Changing an antibody against the acetolactate synthase small subunit

The surface this antibody covers is a patch of beta strands, with neighbouring helices and loops, on the small subunit of acetolactate synthase from Kytococcus. Acidic side chains are plentiful there, interspersed with greasy ones. Nothing was tested at the bench: the structures and all effects on binding are a model's predictions.

The target sequence, which may be one domain of the protein: MKRHALSVTAENHPGVLTKVCGLFATRDANIQYLAAAPTLQKGVSHMTIVVRANDQFDVEDLITHVEQVPHVVAVEAIDDVDAVATELQTTADRAPRTVGSLTQRAF

The starting antibody Fv: VH: EVQLVESGGGLVQPGGSLRLSCAASGFKIRHRTMHWVRQAPGKGLEWVSAISTGRGETYYADSVKGRFTISRDNSKNTLYLQMNSLRAEDTAVYYCARNFATVGYHFGTFDVWGQGTLVTVSS VL: DIQMTQSPSSLSASVGDRVTITCQASQDIYNYLNWYQQKPGKAPKLLIYDATKLKTGVPSRFSGSGSGTDFTFTISSLQPEDIATYYCQQDYSLPLTFGQGTKVEIK

In silico complex, binder last:
Amino acid sequence: MKRHALSVTAENHPGVLTKVCGLFATRDANIQYLAAAPTLQKGVSHMTIVVRANDQFDVEDLITHVEQVPHVVAVEAIDDVDAVATELQTTADRAPRTVGSLTQRAF
Amino acid sequence: EVQLVESGGGLVQPGGSLRLSCAASGFKIRHRTMHWVRQAPGKGLEWVSAISTGRGETYYADSVKGRFTISRDNSKNTLYLQMNSLRAEDTAVYYCARNFATVGYHFGTFDVWGQGTLVTVSS
Amino acid sequence: DIQMTQSPSSLSASVGDRVTITCQASQDIYNYLNWYQQKPGKAPKLLIYDATKLKTGVPSRFSGSGSGTDFTFTISSLQPEDIATYYCQQDYSLPLTFGQGTKVEIK
């Protein structure tokens, strides 16, 4: 299993995030982290996506299809996946202290 | 080991042409926004040109528009700068540089640079 | 075009001194501000991005602060290997522009 990380810039439009995420689901790639937020450029948002996938996963094919989604402006491949995942994990680790209860859930 | 290696610099007369190459290794150039940045001898840094991912939109500083063309060959993993109608003020070390892809939006945050190639324009 | 103005143009300091360089943007660039180190005969090296974030592998004696139009770069304890020219650069709008540089020397 290998991780991949993408930086996706897109115009704000209904359904863009859904279409991008759907491309991962149809390729059996598990999104481990997703952060989406508006940029300071009006009408433009940025997404950071970290996925975990098996050896059959074709990240090149995924990138090509994400680039073709209407309103997607740019897709960049991230080299240091671990650094990005660590930064995104820091936000999740600031959750209220209920960890004991969460570890009892069936997942 | 991510690397950028420029080549193609040299001495050229005003009005001449030169093509710079930037060979990339350790990553695929098609998946990163790429730039040319130059530095005249003893001077500061000046952004020259960029090419984005996807459709490969190109951008130029006003001082080079119409004279310079940025391009890439993804099969050779190589970035190019075609320089035409060269002037004395184009004399500089030319660096290729890669946009940093991380959390948040970046376009010209240069995380990897080549060693540079010198272009001298003189009669 | 966004003009970036650094101060001072040069400085001399002793090993162990705190060094401060300022950078002023001609308009609001939010936190889209980078700092580079360039040693003689070498390419620039990214130290700080997004005004305050330290690039992986950069020593913790380097730091950045500020937002909007006024930014500060600090070396908390100057080392002999920090002899270089330091540049600020905005990533807010095209054309991308650099400060004129600050040359740092050891007394």
């Amino acid at each position: 299993m290998k991780r991949h990380a993408l930086s996706v810039t897109a115009e704000n439009h209904p359904g863009v995030l859904t279409k991008v995420c759907g491309l991962f689901a149809t390729r059996d790639a598990n999104i481990q982290y997703l952060a989406a937020a508006p940029t300071l450029q009006k009408g433009v948002s940025h997404m950071t996506i970290v996925v975990r996938a098996n050896d059959q996963f074709d990240v090149e094919d995924l990138i090509t299809h994400v680039e073709q989604v209407p309103h997607v402006v740019a897709v960049e491949a991230i080299d240091d996946v671990d650094a990005v995942a660590t930064e995104l994990q820091t936000t999740a680790d600031r959750a209220p202290r209920t960890v004991g209860s969460l570890t009892q859930r069936a997942f | 080991e991510v690397q950028l290696v420029e080549s193609g610099g040299g001495l050229v007369q005003p009005g001449g042409s030169l093509r710079l190459s930037c060979a990339a290794s350790g990553f695929k150039i098609r998946h990163r926004t790429m730039h040319w940045v130059r530095q005249a001898p003893g001077k500061g840094l000046e952004w020259v040109s960029a090419i984005s991912t996807g459709r490969g939109e190109t951008y130029y500083a006003d001082s080079v528009k119409g004279r310079f063309t940025i391009s890439r060959d993804n099969s050779k993993n190589t970035l190019y700068l075609q320089m035409n109608s060269l002037r004395a003020e184009d004399t500089a070390v030319y660096y290729c540089a890669r946009n940093f892809a991380t959390v948040g939006y970046h376009f010209g945050t240069f995380d990897v640079w080549g060693q540079g190639t010198l272009v001298t324009v003189s009669s | 075009d966004i003009q970036m103005t650094q101060s001072p143009s040069s400085l001399s300091a002793s090993v162990g001194d705190r060094v401060t360089i300022t950078c002023q943007a001609s308009q609001d660039i939010y936190n889209y501000l980078n700092w580079y180190q360039q040693k003689p005969g070498k390419a620039p090296k990214l130290l700080i991005y997004d005004a305050t974030k330290l690039k992986t592998g950069v020593p913790s004696r380097f730091s950045g602060s500020g937002s909007g139009t006024d930014f500060t770069f600090t070396i908390s304890s100057l080392q002999p290997e920090d002899i270089a020219t330091y540049y600020c650069q905005q990533d807010y709008s095209l054309p991308l522009t650099f400060g004129q540089g600050t040359k740092v020397e050891i007394k």

Residues are numbered sequentially along each chain, not by an antibody numbering scheme, and antibody residues are marked VH or VL. At the start, CDR-H1 faces target E60, E67 and the stretch from E76 to D79. CDR-H3 reaches across the strands to the helix bearing target V84, E87 and L88, while CDR-L1 rests on target L40. Each mutant is made from the best design so far and compared with it.

1. Q: What does VH V103->P do in the middle of CDR-H3? A: It is expected to reduce affinity sharply. The valine nestles against target V84, E87 and L88, whereas the proline mutant cannot be placed on the target with confidence. Proline restricts the backbone and has no amide hydrogen, so it may prevent the loop from taking the shape this surface needs. The valine stays.

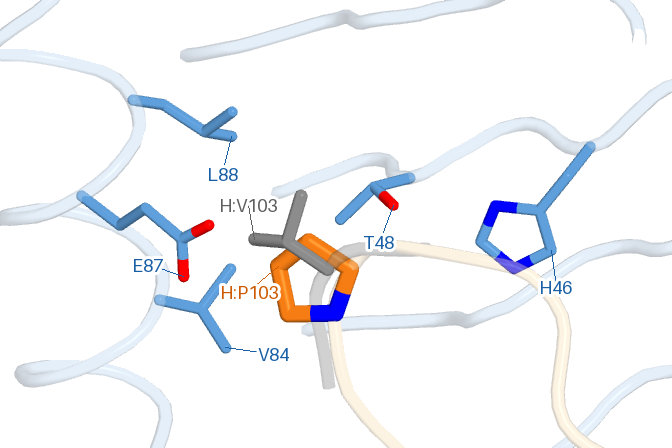
VH V103->P near target H46, T48, V84, E87 and L88, with the old side chain in gray, the new one in orange and target residues in blue. Each close-up shows one of several predicted models, with close polar atoms joined by dashes; the text counts only contacts that most of the models share.

2. Q: How does VH I29->V, in CDR-H1, fare? A: It is predicted to be harmless, though no help. Neither residue makes lasting contact with the target, and trimming a methyl group from a branched, greasy side chain probably leaves the loop much as it was. The change is not kept.

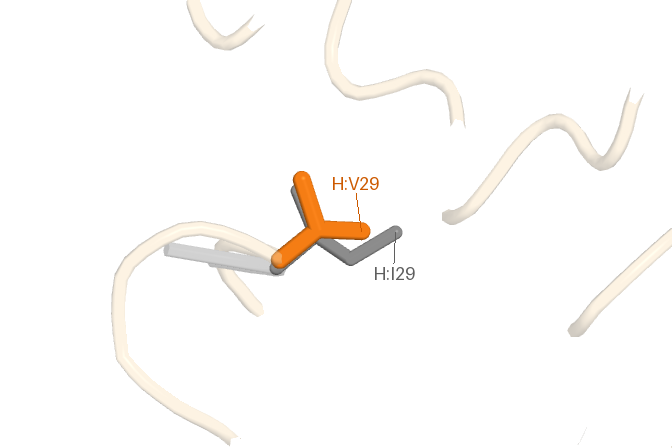
VH I29->V, with no target residue close enough to be drawn.

3. Q: What happens when CDR-H3 takes VH T102->E and VH G104->R together? A: The mutant is far inferior by the score. The threonine only skims the target, while the glutamate brings a negative charge close to target E87. At VH 104, the glycine's backbone hydrogen bond to target H46 gives way to a glancing touch from arginine, although the VH V103 backbone gains a bond to target T48. Charge repulsion and crowding are both plausible causes, and the pair cannot separate them. Both changes are dropped.

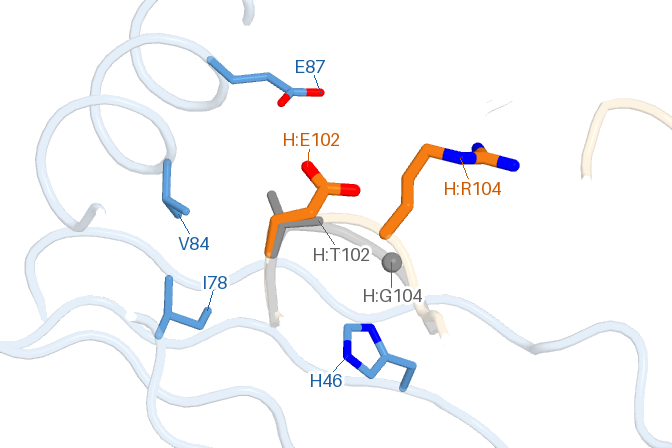
VH T102->E and VH G104->R beside target H46, I78, V84 and E87.

4. Q: What comes of exchanging one basic residue for another with VH R32->K? A: Predicted affinity is essentially unchanged. This CDR-H1 arginine forms salt bridges with target E76 and D79 and a hydrogen bond to the backbone of target A77. Lysine keeps the links to D79 and A77 but loses E76, and VH Y105 comes off target T39. A positive charge that retains those links seems sufficient on this acidic stretch. With nothing gained, arginine remains.

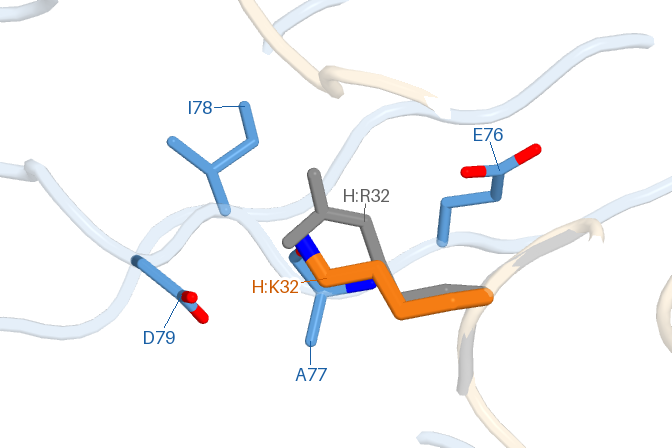
VH R32->K alongside target E76, A77, I78 and D79.

5. Q: How do VH Y105->T in CDR-H3 and VL K53->Y in CDR-L2 work as a pair? A: They are predicted to be very harmful. VH Y105 lies against target T9, T39 and H46, which the shorter threonine only brushes. VL K53 forms a salt bridge with target E87, and the uncharged tyrosine finds no stable contact in its place. The backbone hydrogen bond from VH T33 to target E76 also disappears. With packing and charge pairing lost at once, neither change can be singled out, and neither is kept.

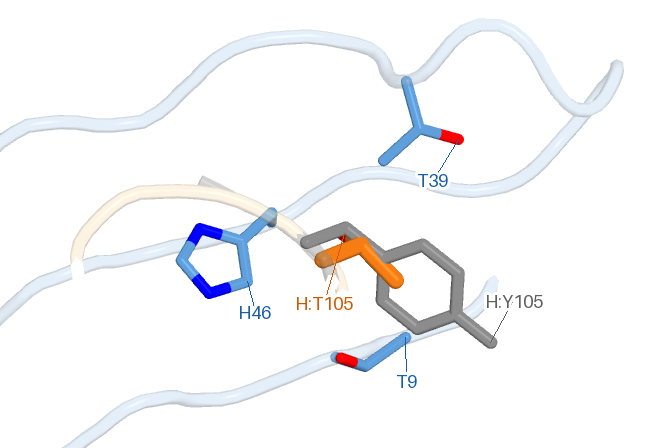
VH Y105->T, one of the pair, with target T9, T39 and H46.

6. Q: What is the effect of VH V103->L? A: By the score it is level with the best design so far. Leucine still packs against target E87 and L88, and trades the valine's contact with target V84 for one with T48. Set beside the proline mutant, this suggests that the site accepts aliphatic side chains of somewhat different sizes, provided the backbone is not locked. Valine is retained.

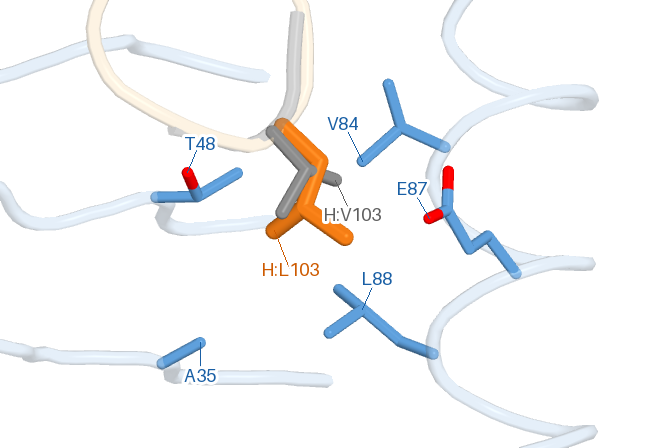
VH V103->L among target A35, T48, V84, E87 and L88.

7. Q: What does VH T33->H bring about in CDR-H1? A: It is expected to enhance affinity. The threonine hydrogen-bonds to target E76 through both its backbone and its side chain. Histidine preserves those bonds and also packs against the glutamate, as VH A101 now does too. The likely advantage is that a flat, polar ring can cover more of E76 while still satisfying its carboxylate. This mutant becomes the best design so far.

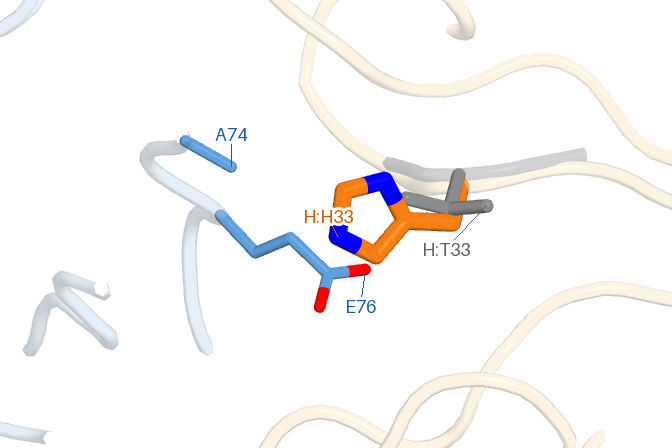
VH T33->H next to target A74 and E76.

8. Q: Does VH T102->S make a difference in CDR-H3? A: The predicted effect is negligible. Threonine grazes target S7, H46, T48, I78, V84 and E87, and serine grazes all of these but E87. The threonine's methyl group apparently matters little either way. The change is not carried forward.

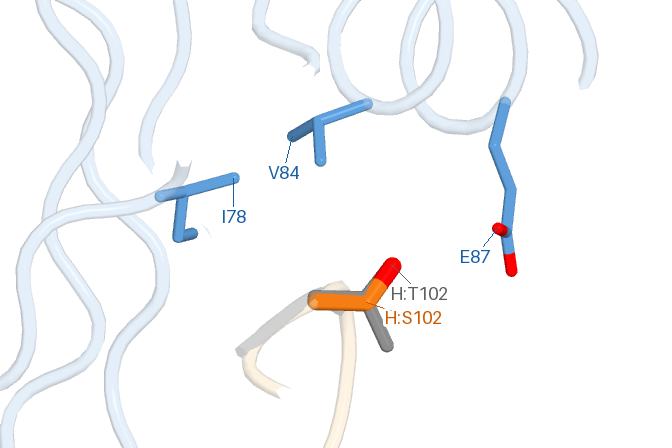
VH T102->S facing target I78, V84 and E87.

9. Q: And VH T102->G, which removes that side chain altogether? A: This mutant is superior by the score. Glycine makes only faint contact with target H46, T48, I78 and V84, and no longer reaches S7 or E87. Elsewhere, VL T56 in CDR-L2 gains a hydrogen bond to target D80. Since serine made no difference, the benefit may come from glycine's backbone freedom, or from clearing the space entirely so the antibody settles a little differently. The glycine joins VH H33 in the best design so far.

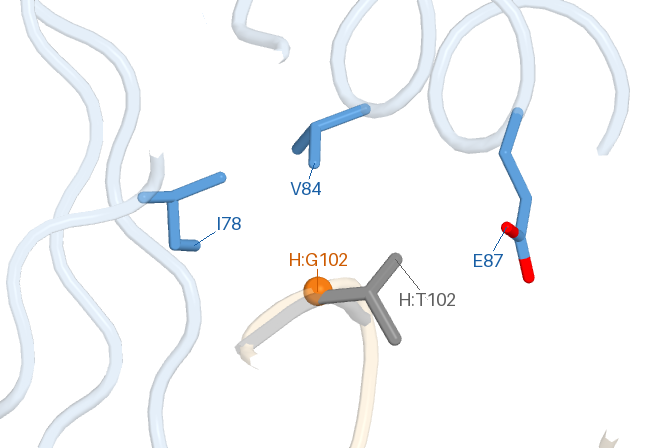
VH T102->G with target I78, V84 and E87.

10. Q: How does VH N99->R, a CDR-H3 position facing target E76, turn out? A: A large loss of affinity is predicted. Arginine does turn the asparagine's hydrogen bond to E76 into a salt bridge. However, VH A101 stops packing on target I78, and the VH G104 backbone loses the hydrogen bonds it by now makes to target H46 and T48. The long side chain probably displaces the rest of the loop, at a cost the new charge pair cannot repay. Asparagine stays.

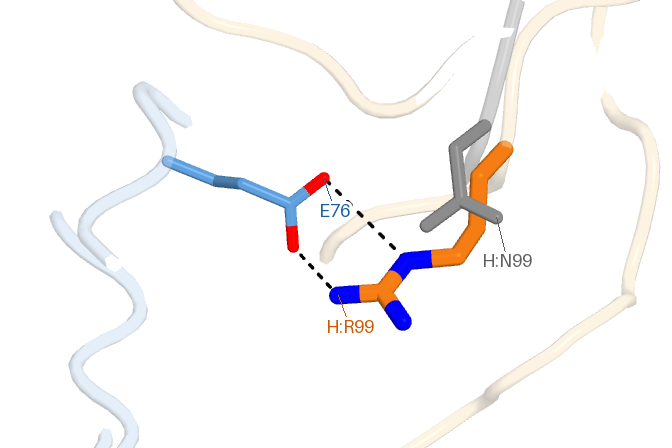
VH N99->R and target E76.

11. Q: What follows from VH F100->G combined with VH Y105->T? A: The combination is expected to reduce affinity greatly. Beforehand, the phenylalanine hardly meets target E76, while the tyrosine rests on target T9, T39 and H46. Afterwards, the model finds no reliable arrangement for the complex. The phenylalanine might brace CDR-H3 from within, but neither change is tested alone, so that remains a guess. Both are discarded.

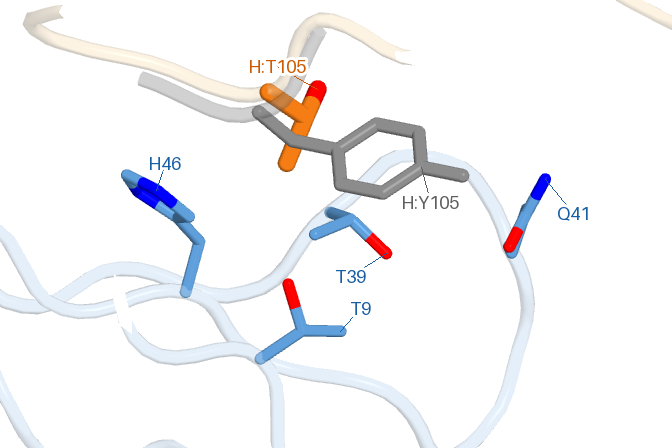
VH Y105->T, one of the two changes, near target T9, T39, Q41 and H46.

12. Q: What about VH T53->F in CDR-H2 together with VH H106->Y in CDR-H3? A: By the score, this mutant is inferior by a wide margin. The threonine hydrogen-bonds to the backbone of target V75, and the histidine lightly touches target E76. With the two larger rings in place, the binding pose becomes uncertain. Phenylalanine cannot make the threonine's side-chain bond and may crowd the strand, but the tyrosine could contribute too. Neither change is adopted.

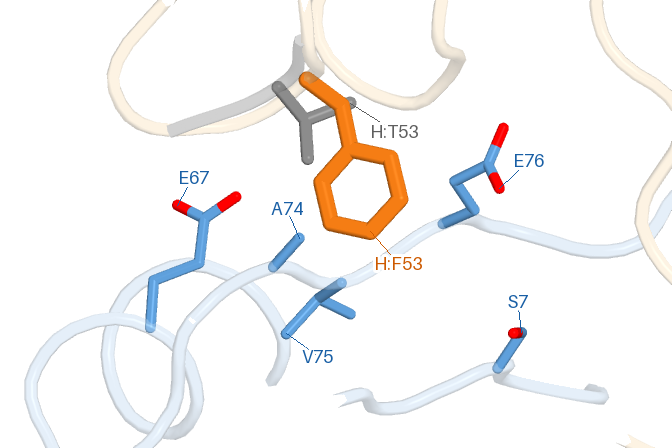
VH T53->F, laid onto the earlier design's pose, with target S7, E67, A74, V75 and E76.

13. Q: What does VH Y105->A do by itself? A: It is predicted to be harmless, with no gain. Alanine still packs on target H46, but the tyrosine's contacts with target T9 and T39 go, as does the VH G104 backbone bond to target T48. The ring evidently contributes less than its contacts suggest. The best design so far keeps its tyrosine.

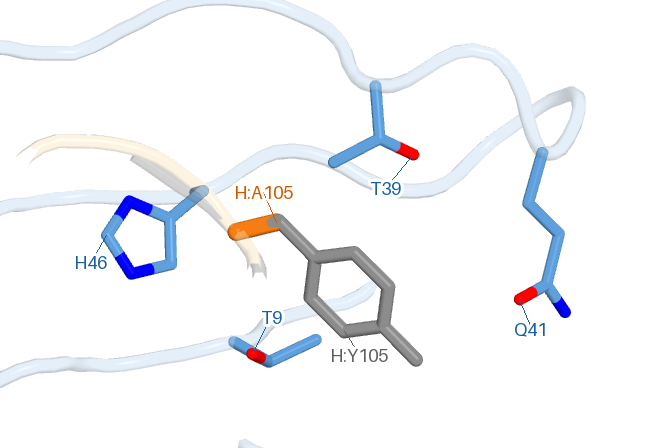
VH Y105->A beside target T9, T39, Q41 and H46.

14. Q: Where does VH Y105->G leave the design? A: Expected affinity again stays about the same. The packing on target T9, T39 and H46 dwindles to a slight touch on H46, so this side chain looks dispensable. That casts suspicion on VL K53->Y and VH F100->G in the earlier pairs, although threonine at VH 105, never tried alone, could have its own cost. The change is not kept.

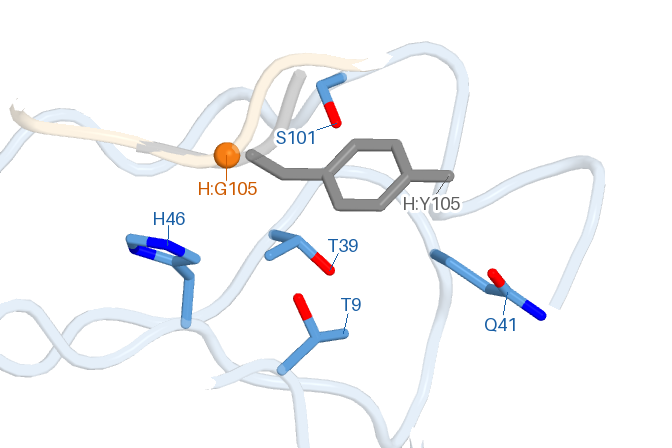
VH Y105->G with target T9, T39, Q41, H46 and S101.

15. Q: What is the result of VH T53->G? A: It is predicted to be severely harmful. The hydrogen bond to the backbone of target V75 is lost, and glycine only brushes target A74 and V75. A new bond from VH R55 to the backbone of target V72 does not make up for it. Glycine and phenylalanine both lack a hydroxyl, which suggests that the threonine's hold on this strand matters. The threonine is kept.

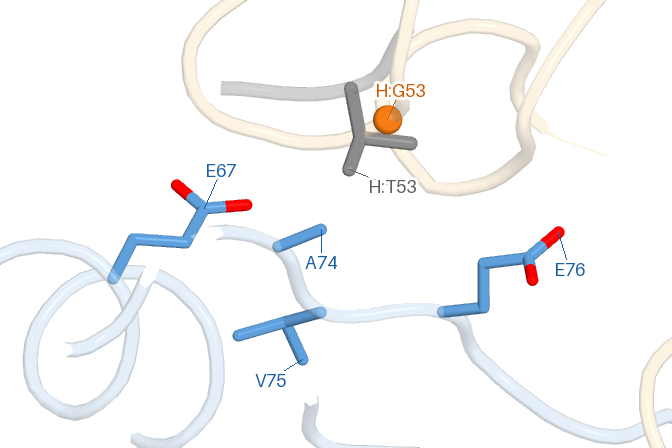
VH T53->G near target E67, A74, V75 and E76.

16. Q: How do VL Y32->R in CDR-L1 and VL T52->S in CDR-L2 fare together? A: The pair is expected to enhance affinity. Arginine packs on target L40 as the tyrosine did, and neither residue at VL 52 stays in contact with the target, so the contacts do not explain the gain. Extra positive charge may suit an acidic target, but neither change can be credited alone. Both are carried forward.

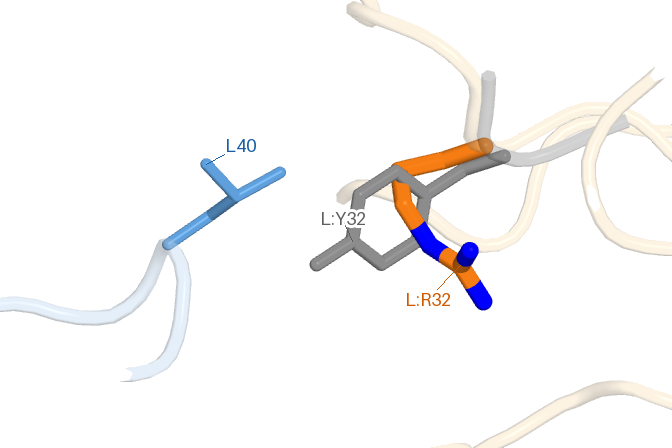
VL Y32->R, one of the pair, against target L40.

The best design overall carries VH T33->H, VH T102->G, VL Y32->R and VL T52->S. It is far superior to the start by the score, and its interface is modelled with confidence.

Its sequence: VH: EVQLVESGGGLVQPGGSLRLSCAASGFKIRHRHMHWVRQAPGKGLEWVSAISTGRGETYYADSVKGRFTISRDNSKNTLYLQMNSLRAEDTAVYYCARNFAGVGYHFGTFDVWGQGTLVTVSS VL: DIQMTQSPSSLSASVGDRVTITCQASQDIYNRLNWYQQKPGKAPKLLIYDASKLKTGVPSRFSGSGSGTDFTFTISSLQPEDIATYYCQQDYSLPLTFGQGTKVEIK

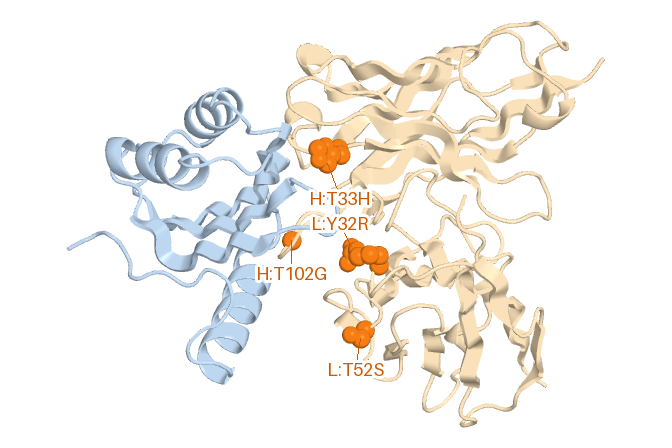
The whole final complex, with the target in pale blue, the antibody in pale orange and the side chains that differ from the start as orange spheres.

So what does this target want from a binder? The predictions favor close polar contact along the target strand around V75 and E76: threonine at VH 53 for the V75 backbone, and histidine at VH 33 with a compact asparagine at VH 99 for E76. A basic residue at VH 32, either arginine or lysine, pairs with target D79. VH K28, R30 and R98 and VL K53 form salt bridges with target E60, E67, D79 and E87 respectively, and VH H31 grips target E60 and A77, though none of these is tested alone.

In CDR-H3, the predictions favor glycine at VH 102 and valine or leucine at VH 103 against the helix bearing target L88. They also support leaving glycine at VH 104, where the backbone bonds to target H46 and T48, while VH 105 can do without its ring. On the light chain, they favor arginine at VL 32, against target L40, together with serine at VL 52.

They argue against proline at VH 103, arginine at VH 99 and giving up the hydroxyl at VH 53. On the weaker evidence of paired changes, they also discourage an acid near target E87, bulk at VH 104, and removing VH F100 or VL K53. Even on this acidic surface, added positive charge is not predicted to help when it costs CDR-H3 its fit.